# A nanobody against a helical face of lysozyme

This site on lysozyme posed a mixed chemical problem. Its helices displayed greasy side chains beside charged and polar ones, and the neighboring loops offered both acids and a hydrophobic tail. A binder had to cover the nonpolar surface without stranding polar groups that would otherwise be in water.

Target sequence: MADAGMDVLRLAGEVLRDTDDAAAAAHRFEALASWVFNLGATNLSSSTMLKRIKEKRWEDAAREMLRWDKATVDGVKKTLPGLTKRRQSEAHYFLTGEVVIF

Starting nanobody: EVQLVESGGGLVQAGGSLRLSCAASGSISGLIAVGWYRQAPGKQRVVVASITRGGLTIYSNSVKGRFTISRDNAKNTVYLQMNSLKPEDTAVYYCWLKLEGKRVYWGQGTQVTVSS

Predicted structure:
């Protein structure tokens, strides 16, 4: 988790801190750290999601977060319901700061 | 302060439809998202649907394709259109609203009962 948080700060820290809303900065960071812990910094660094974050297009960034709910199972890339639920909770927390169950 | 009042619940036969409404009053500024959660007897509360200021919707898998969330910004009202209702949709439905820099606001709930 510490490595994921450091990766988020390296990749998006400047834009995340560029706000008067300290609570929003915190929950955006925490949601991204959870996402990076699960999916890795390389996926963030090359993502459309990061581009939207740097543009401060928070809803569009959340939309991109939601798309990352697939894994390769037996050589086939498919949507996993558990990943979908995790992305939904992460996107909700990213936008609202509320931890919820979907 | 913000107050949320739900309406539109009731008793309906399986396969039927209901439309829930949630009217928001008070100082509505800086909307981030609004939505619905439900709680059935003896179950934990779960989010059913949410919609952001910009129109991004998120649905739980159990209702996706059957329920539609929408907003009427002029009336500060959010709707949940519930189609193809099933007995397992029976619950108290609560609306919720999140504003920038504020806690989440919750309504008092409206009962939906779906008979087989």
């Amino acid at each position: 988790m510490a490595d994921a948080g450091m990766d988020v700060l390296r990749l998006a820290g400047e834009v995340l801190r560029d706000t008067d809303d300290a609570a929003a900065a915190a929950h955006r960071f925490e949601a991204l750290a959870s996402w990076v812990f699960n999916l890795g910094a390389t996926n963030l660094s090359s993502s459309t999601m990061l581009k939207r974050i740097k543009e401060k297009r928070w809803e569009d960034a959340a939309r991109e977060m939601l798309r990352w709910d697939k894994a390769t199972v037996d050589g086939v890339k498919k949507t996993l319901p558990g990943l979908t639920k995790r992305r939904q909770s992460e996107a909700h927390y990213f936008l609202t700061g509320e931890v919820v169950i979907f | 302060e913000v107050q949320l009042v739900e309406s539109g619940g009731g008793l309906v036969q399986a396969g039927g439809s209901l439309r829930l409404s949630c009217a928001a009053s008070g100082s509505i500024s800086g909307l981030i998202a609004v939505g619905w959660y439900r709680q059935a007897p003896g179950k934990q509360r779960v989010v059913v649907a949410s919609i952001t200021r910009g129109g991004l919707t998120i649905y739980s898998n159990s209702v996706k394709g059957r329920f539609t969330i929408s907003r009427d910004n002029a009336k500060n009202t959010v709707y949940l259109q519930m189609n193809s209702l099933k007995p397992e949709d029976t619950a108290v439905y609560y609306c919720w609203l999140k504003l920038e820099g504020k806690r989440v606001y919750w309504g008092q709930g409206t009962q939906v009962t779906v008979s087989s």

All structures and binding outcomes here were computed by a predictive model, not measured. Residues are numbered sequentially along each chain, not by an antibody scheme.

At the outset, the nanobody's CDR2 lay across the target's helices, while CDR1 and CDR3 reached target His92, Leu95, Thr96 and Glu98. Framework residues held the target's tail, Val100 to Phe102. Each round was compared with the parent sequence, the best design up to that point.

## CDR2 at the target's Glu59

The first replacement was Thr52→Val, at a binder residue that touched and hydrogen-bonded to target Glu59. It was predicted to be unfavorable for binding. The valine lay against target Leu95 and Thr96 instead, and binder Gly54 lost its backbone hydrogen bond to Glu59. Removing the hydroxyl probably cost the loop its polar anchorage on that acid.

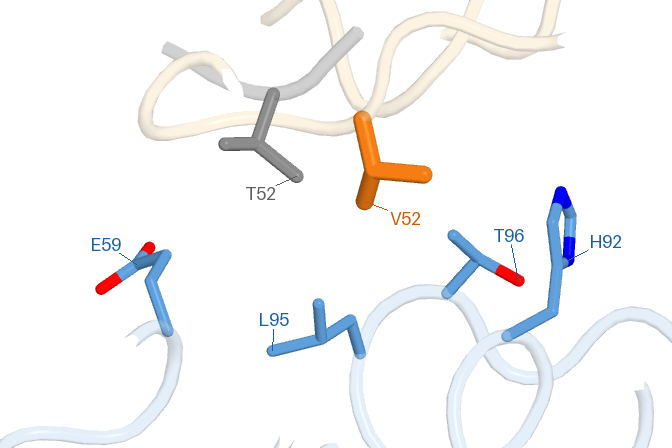
Thr52→Val near target Glu59, His92, Leu95 and Thr96, with the old side chain gray, the new one orange and target residues blue. Dashes in these pictures mark polar contacts in a single prediction; a bond that most other predictions lack is treated as absent in the text.

Next came Gly54→Gln, at the glycine whose backbone bonded to target Glu59. The model left this variant less able to bind. The bond survived and the glutamine rested against Glu59, so the contacts did not explain the decline. The loop may have accommodated a large side chain poorly.

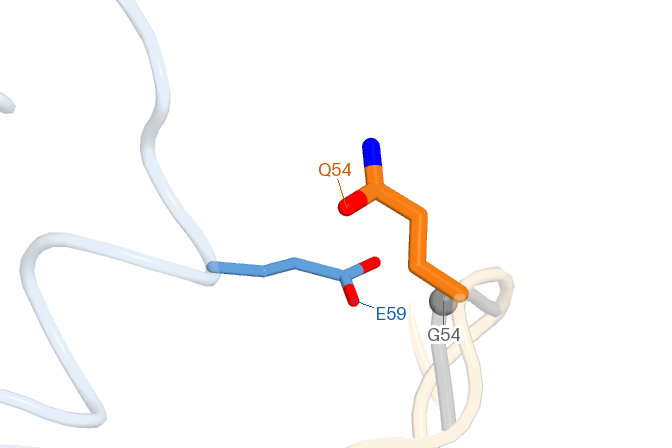
Gly54→Gln beside target Glu59.

## CDR1 over the target's Leu95

Binder Ile32 sat against target Leu95. With Ile32→Met, predicted binding held. The methionine reached target Thr96, binder Thr52 took up contact with Leu95, and binder Lys98 left Thr96 for a salt bridge with target Glu98. Gains and losses apparently canceled.

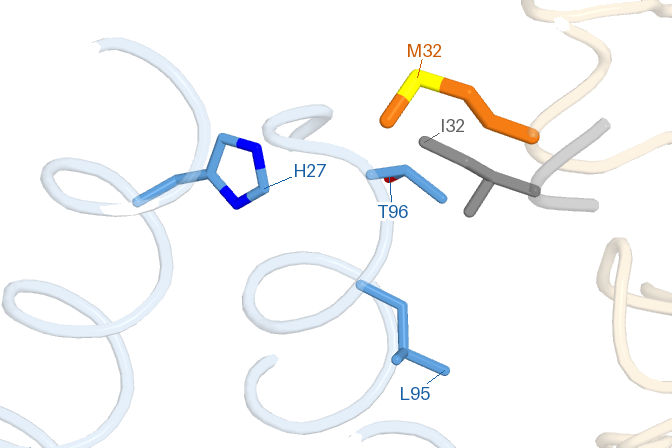
Ile32→Met with target His27, Leu95 and Thr96.

The same isoleucine was then shortened, Ile32→Val, and this binder matched the parent sequence in the prediction. Valine still reached target Leu95, suggesting that the position tolerated nonpolar side chains of several sizes. Ile32 stayed.

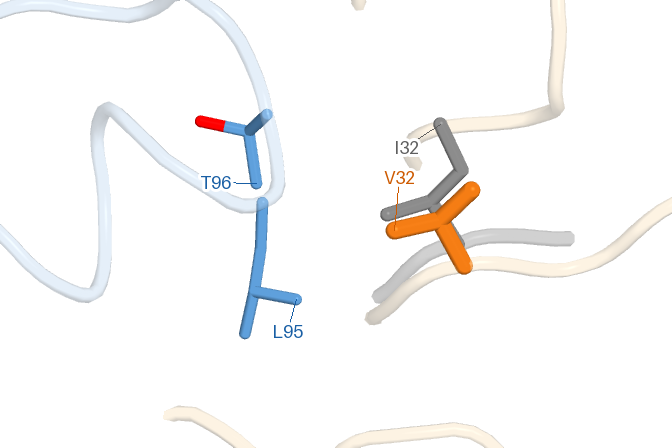
Ile32→Val with target Leu95 and Thr96.

## The end of CDR2

Binder Tyr59 met the target only through a backbone hydrogen bond to Gln88. Provided Tyr59→Val was present, the nanobody's hold was expected to tighten greatly, and this variant became the parent sequence. The backbone bond was unchanged and no new contact accounted for the gain. Perhaps the strand settled more easily without the aromatic ring.

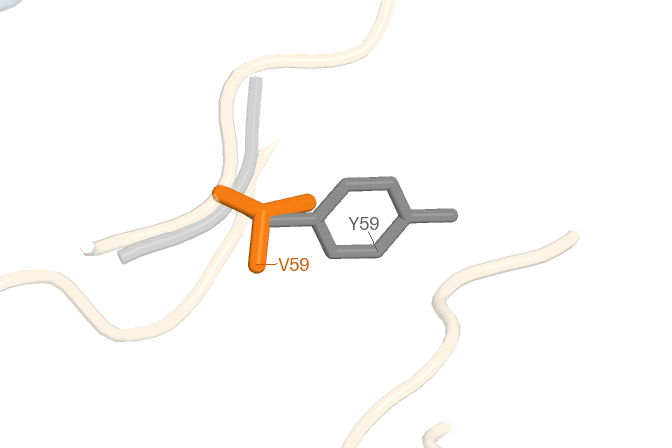
Tyr59→Val, with no target residue close enough to draw.

## Across the three loops

One round combined Gly30→Asn in CDR1 with Gly101→Arg in CDR3; neither glycine had a steady contact with the target. The pair was predicted to be favorable, and both were carried forward. Asn30 still found no lasting partner, whereas Arg101 formed a salt bridge with target Asp20 and lay against Asp21. Charge pairing was a plausible reason, though this round could not apportion the credit.

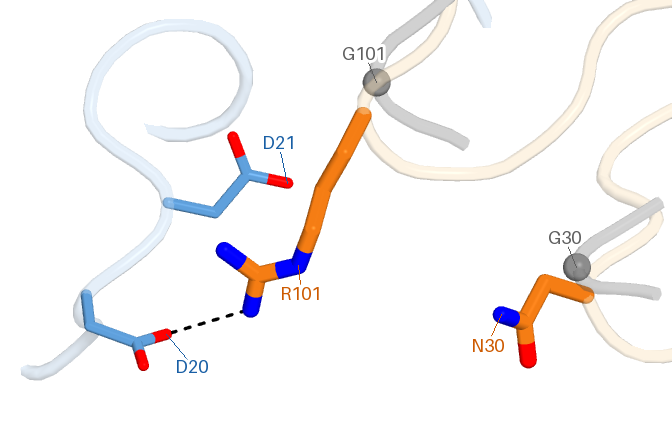
Gly101→Arg and Gly30→Asn, with target Asp20 and Asp21.

Leu56→Lys and Trp96→Thr were also tried together. The binder's leucine had nestled against target Ala62, Arg63 and Leu66, and its tryptophan against His92. The variant was modelled as far less able to bind, and it could not be placed reliably on the target. A positive charge near Arg63 or the loss of a broad aromatic surface could each have been responsible.

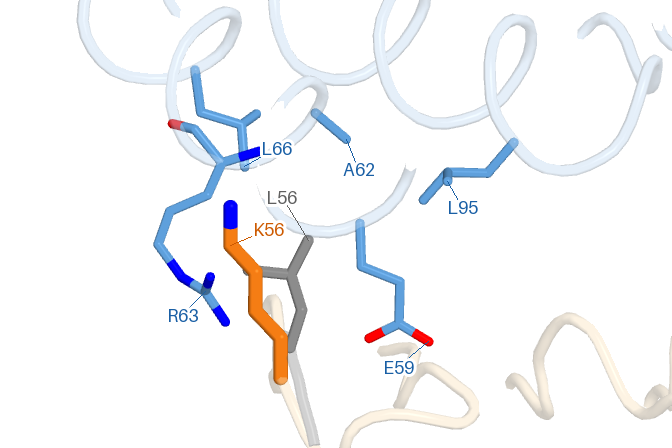
Leu56→Lys, with the variant laid onto the earlier design's pose beside target Glu59, Ala62, Arg63, Leu66 and Leu95.

Within CDR2, Thr52→His altered the hydrogen-bond partner of target Glu59, while Val59→Glu altered the residue whose backbone met target Gln88. Predicted binding held, and the parent sequence was kept. The binder's new glutamate preserved the bond to Gln88. His52 touched target Glu59 and Leu95 without the threonine's hydrogen bond, but the backbones of binder Arg53 and Gly55 now bonded to that target acid. These bonds may have supplied compensation that Val52 had lacked.

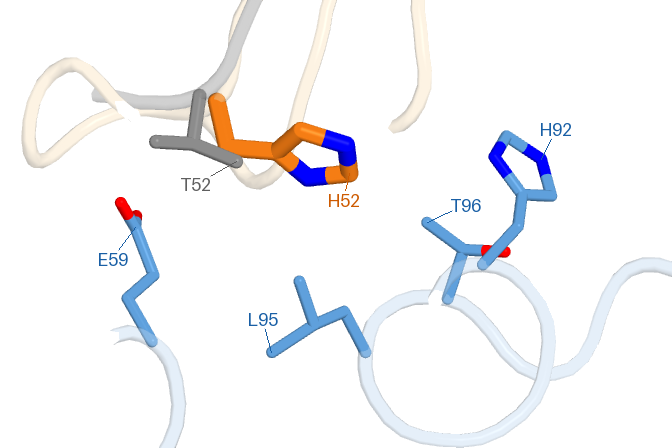
Thr52→His with target Glu59, His92, Leu95 and Thr96.

Arg101→Met removed the binder's charge beside target Asp20 and Asp21. This binder underperformed the parent sequence in the prediction. Methionine still touched Asp21 but could make no salt bridge with Asp20, which suggested that the charge mattered beyond mere length.

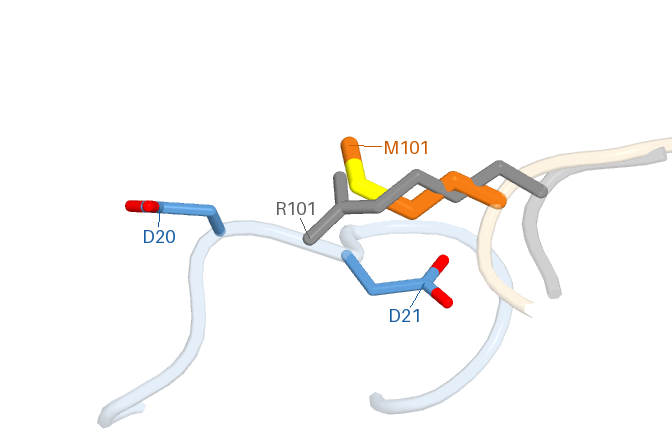
Arg101→Met beside target Asp20 and Asp21.

In CDR1, Ala33→Met lengthened a side chain that had only grazed target Thr96. With the methionine present, the hold was expected to tighten, and it joined the parent sequence. Met33 reached target His92, Leu95 and Thr96 at once, probably filling space that alanine had left empty against the helix.

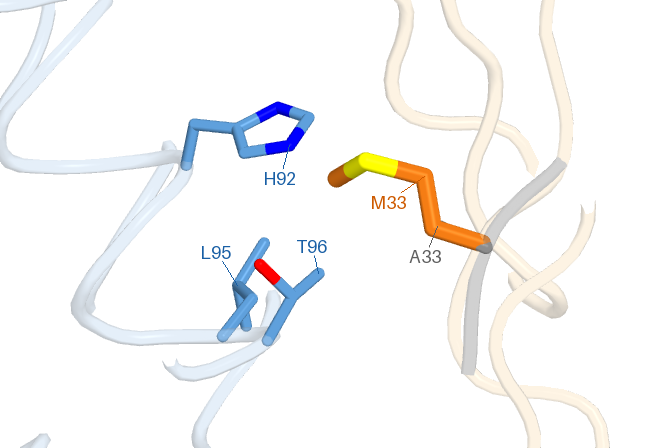
Ala33→Met with target His92, Leu95 and Thr96.

## The target's Asp20 and Gln88

Val59→Tyr and Arg101→Gly restored two starting residues, one at the backbone bond to target Gln88 and the other at the salt bridge to Asp20. Together they were predicted to be unfavorable. Tyr59 kept the backbone bond, but Gly101 made no steady contact. Binder Lys98 paired with target Glu98, while binder Glu100 came close to the like-charged Asp21. The result agreed with earlier rounds without separating the two effects.

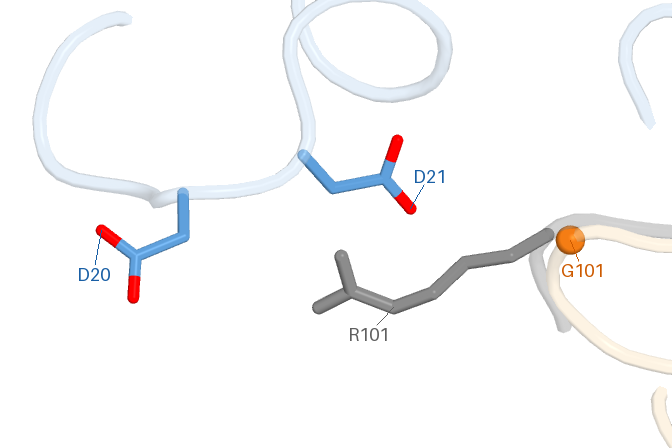
Arg101→Gly beside target Asp20 and Asp21.

Arg101→Lys put a different base opposite the same two aspartates. The model left this variant about as able to bind, and arginine stayed. Lysine reproduced both the Asp20 salt bridge and the Asp21 contact, so a long, positive side chain seemed sufficient.

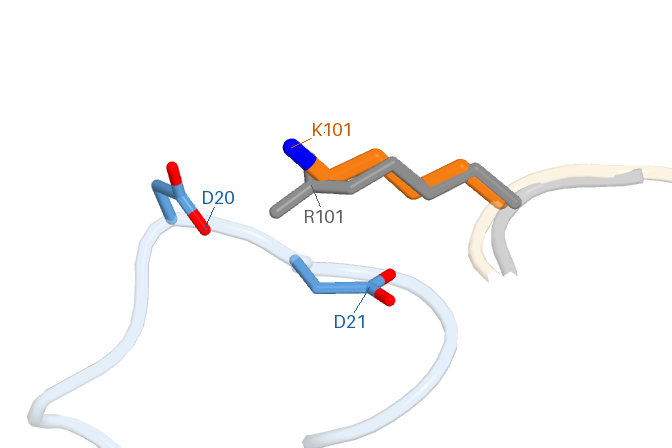
Arg101→Lys beside target Asp20 and Asp21.

Val59→Thr added a hydroxyl to the binder residue whose backbone met target Gln88. Predicted binding again held, and valine stayed. The bond persisted. Since glutamate had also been tolerated here, albeit alongside His52, avoiding tyrosine appeared to matter more than being hydrophobic.

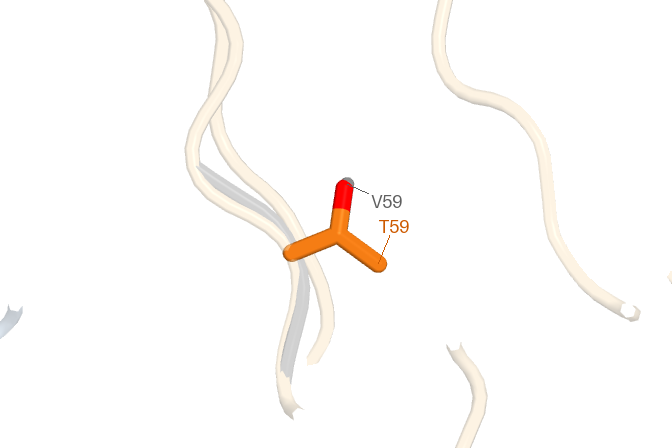
Val59→Thr, with no target residue close enough to draw.

## The tip of CDR2

Gly54→Ser returned to the glycine bonded to target Glu59. This binder matched the parent sequence in the prediction, and glycine stayed. Serine kept the backbone bond and added a side-chain hydrogen bond to Glu59, which perhaps just offset the cost of giving up glycine.

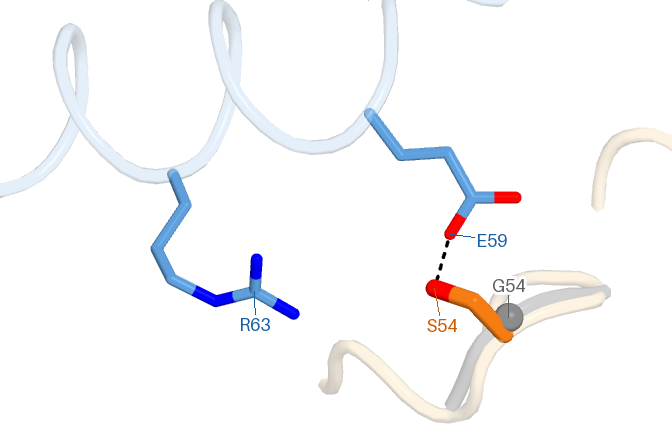
Gly54→Ser with target Glu59 and Arg63.

Gly54→Val placed a branched, nonpolar group at the same spot beside target Glu59. With it, the hold was expected to loosen sharply. Valine kept the backbone bond and touched the acid, but binder Leu56 lost contact with target Leu66. Taken with glutamine and serine, this suggested a turn that accepted only small residues, with branching near the backbone especially costly.

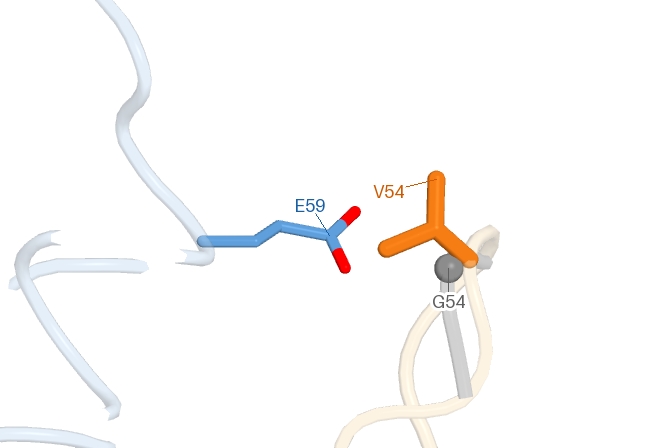
Gly54→Val beside target Glu59.

Arg53→Lys changed a binder residue that only brushed target Glu59. It was predicted to be neutral, and arginine stayed. Lysine's contact was equally marginal, as might be expected of a conservative exchange at the rim.

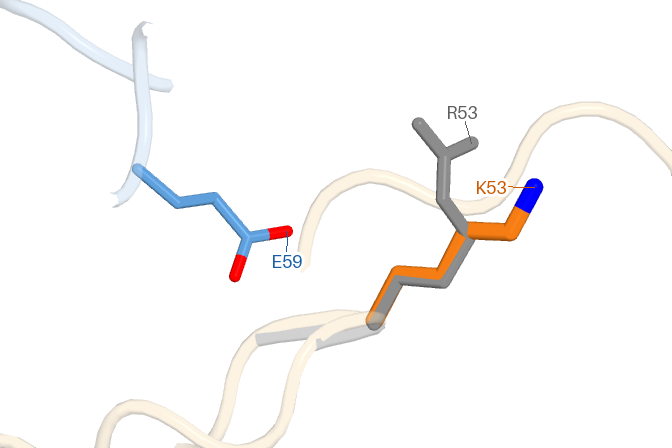
Arg53→Lys near target Glu59.

Arg53→Tyr and Gly54→Pro together changed that rim residue and the glycine bonded to target Glu59. The variant was modelled as far less able to bind, with no dependable placement on the target. Proline lacks an amide hydrogen and restricts the backbone, so it may have disrupted the turn, although the tyrosine could not be excluded as a cause.

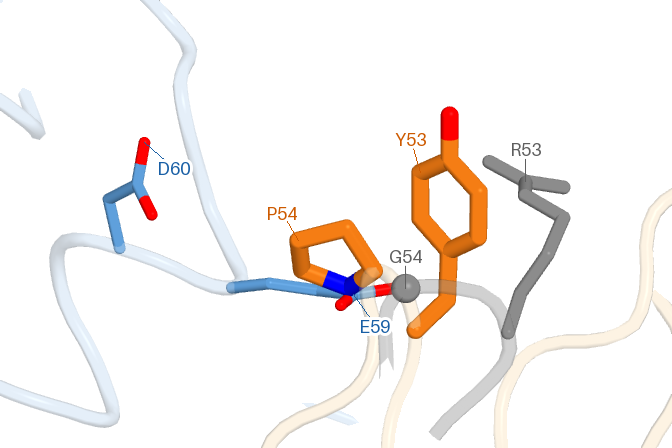
Arg53→Tyr and Gly54→Pro, with the variant laid onto the earlier design's pose beside target Glu59 and Asp60.

## What the site wants

The best design carried Gly30→Asn, Ala33→Met, Tyr59→Val and Gly101→Arg. It was predicted to bind far better than the starting nanobody, with a confidently modelled interface.

Final nanobody: EVQLVESGGGLVQAGGSLRLSCAASGSISNLIMVGWYRQAPGKQRVVVASITRGGLTIVSNSVKGRFTISRDNAKNTVYLQMNSLKPEDTAVYYCWLKLERKRVYWGQGTQVTVSS

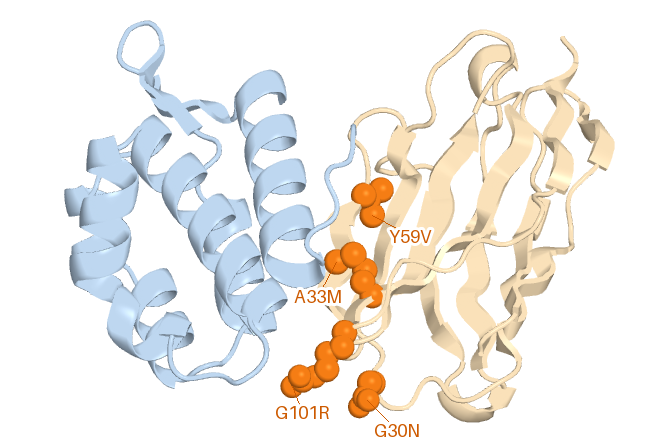
The whole final complex, with the target pale blue, the binder pale orange and side chains that differ from the start as orange spheres.

The predictions favored nonpolar coverage of the helices with polar anchors alongside. Binder Met33 covered target His92, Leu95 and Thr96, while position 32 accepted isoleucine, valine or methionine. Binder Leu56, Ile58 and Trp96 lay over the target's Leu66 and His92 region, and framework Tyr37, Val46 and Val47 held its tail, although none of these was tested alone.

Opposite target Glu59, the predictions favored a polar residue such as threonine at binder position 52 and glycine or serine at 54. Opposite target Asp20, they favored arginine or lysine at binder position 101. At binder position 59, whose backbone met target Gln88, valine or threonine served. They disfavored tyrosine there, valine at 52, bulk or branching at 54, loss of the charge at 101, and the paired replacements Lys56 with Thr96 or Tyr53 with Pro54.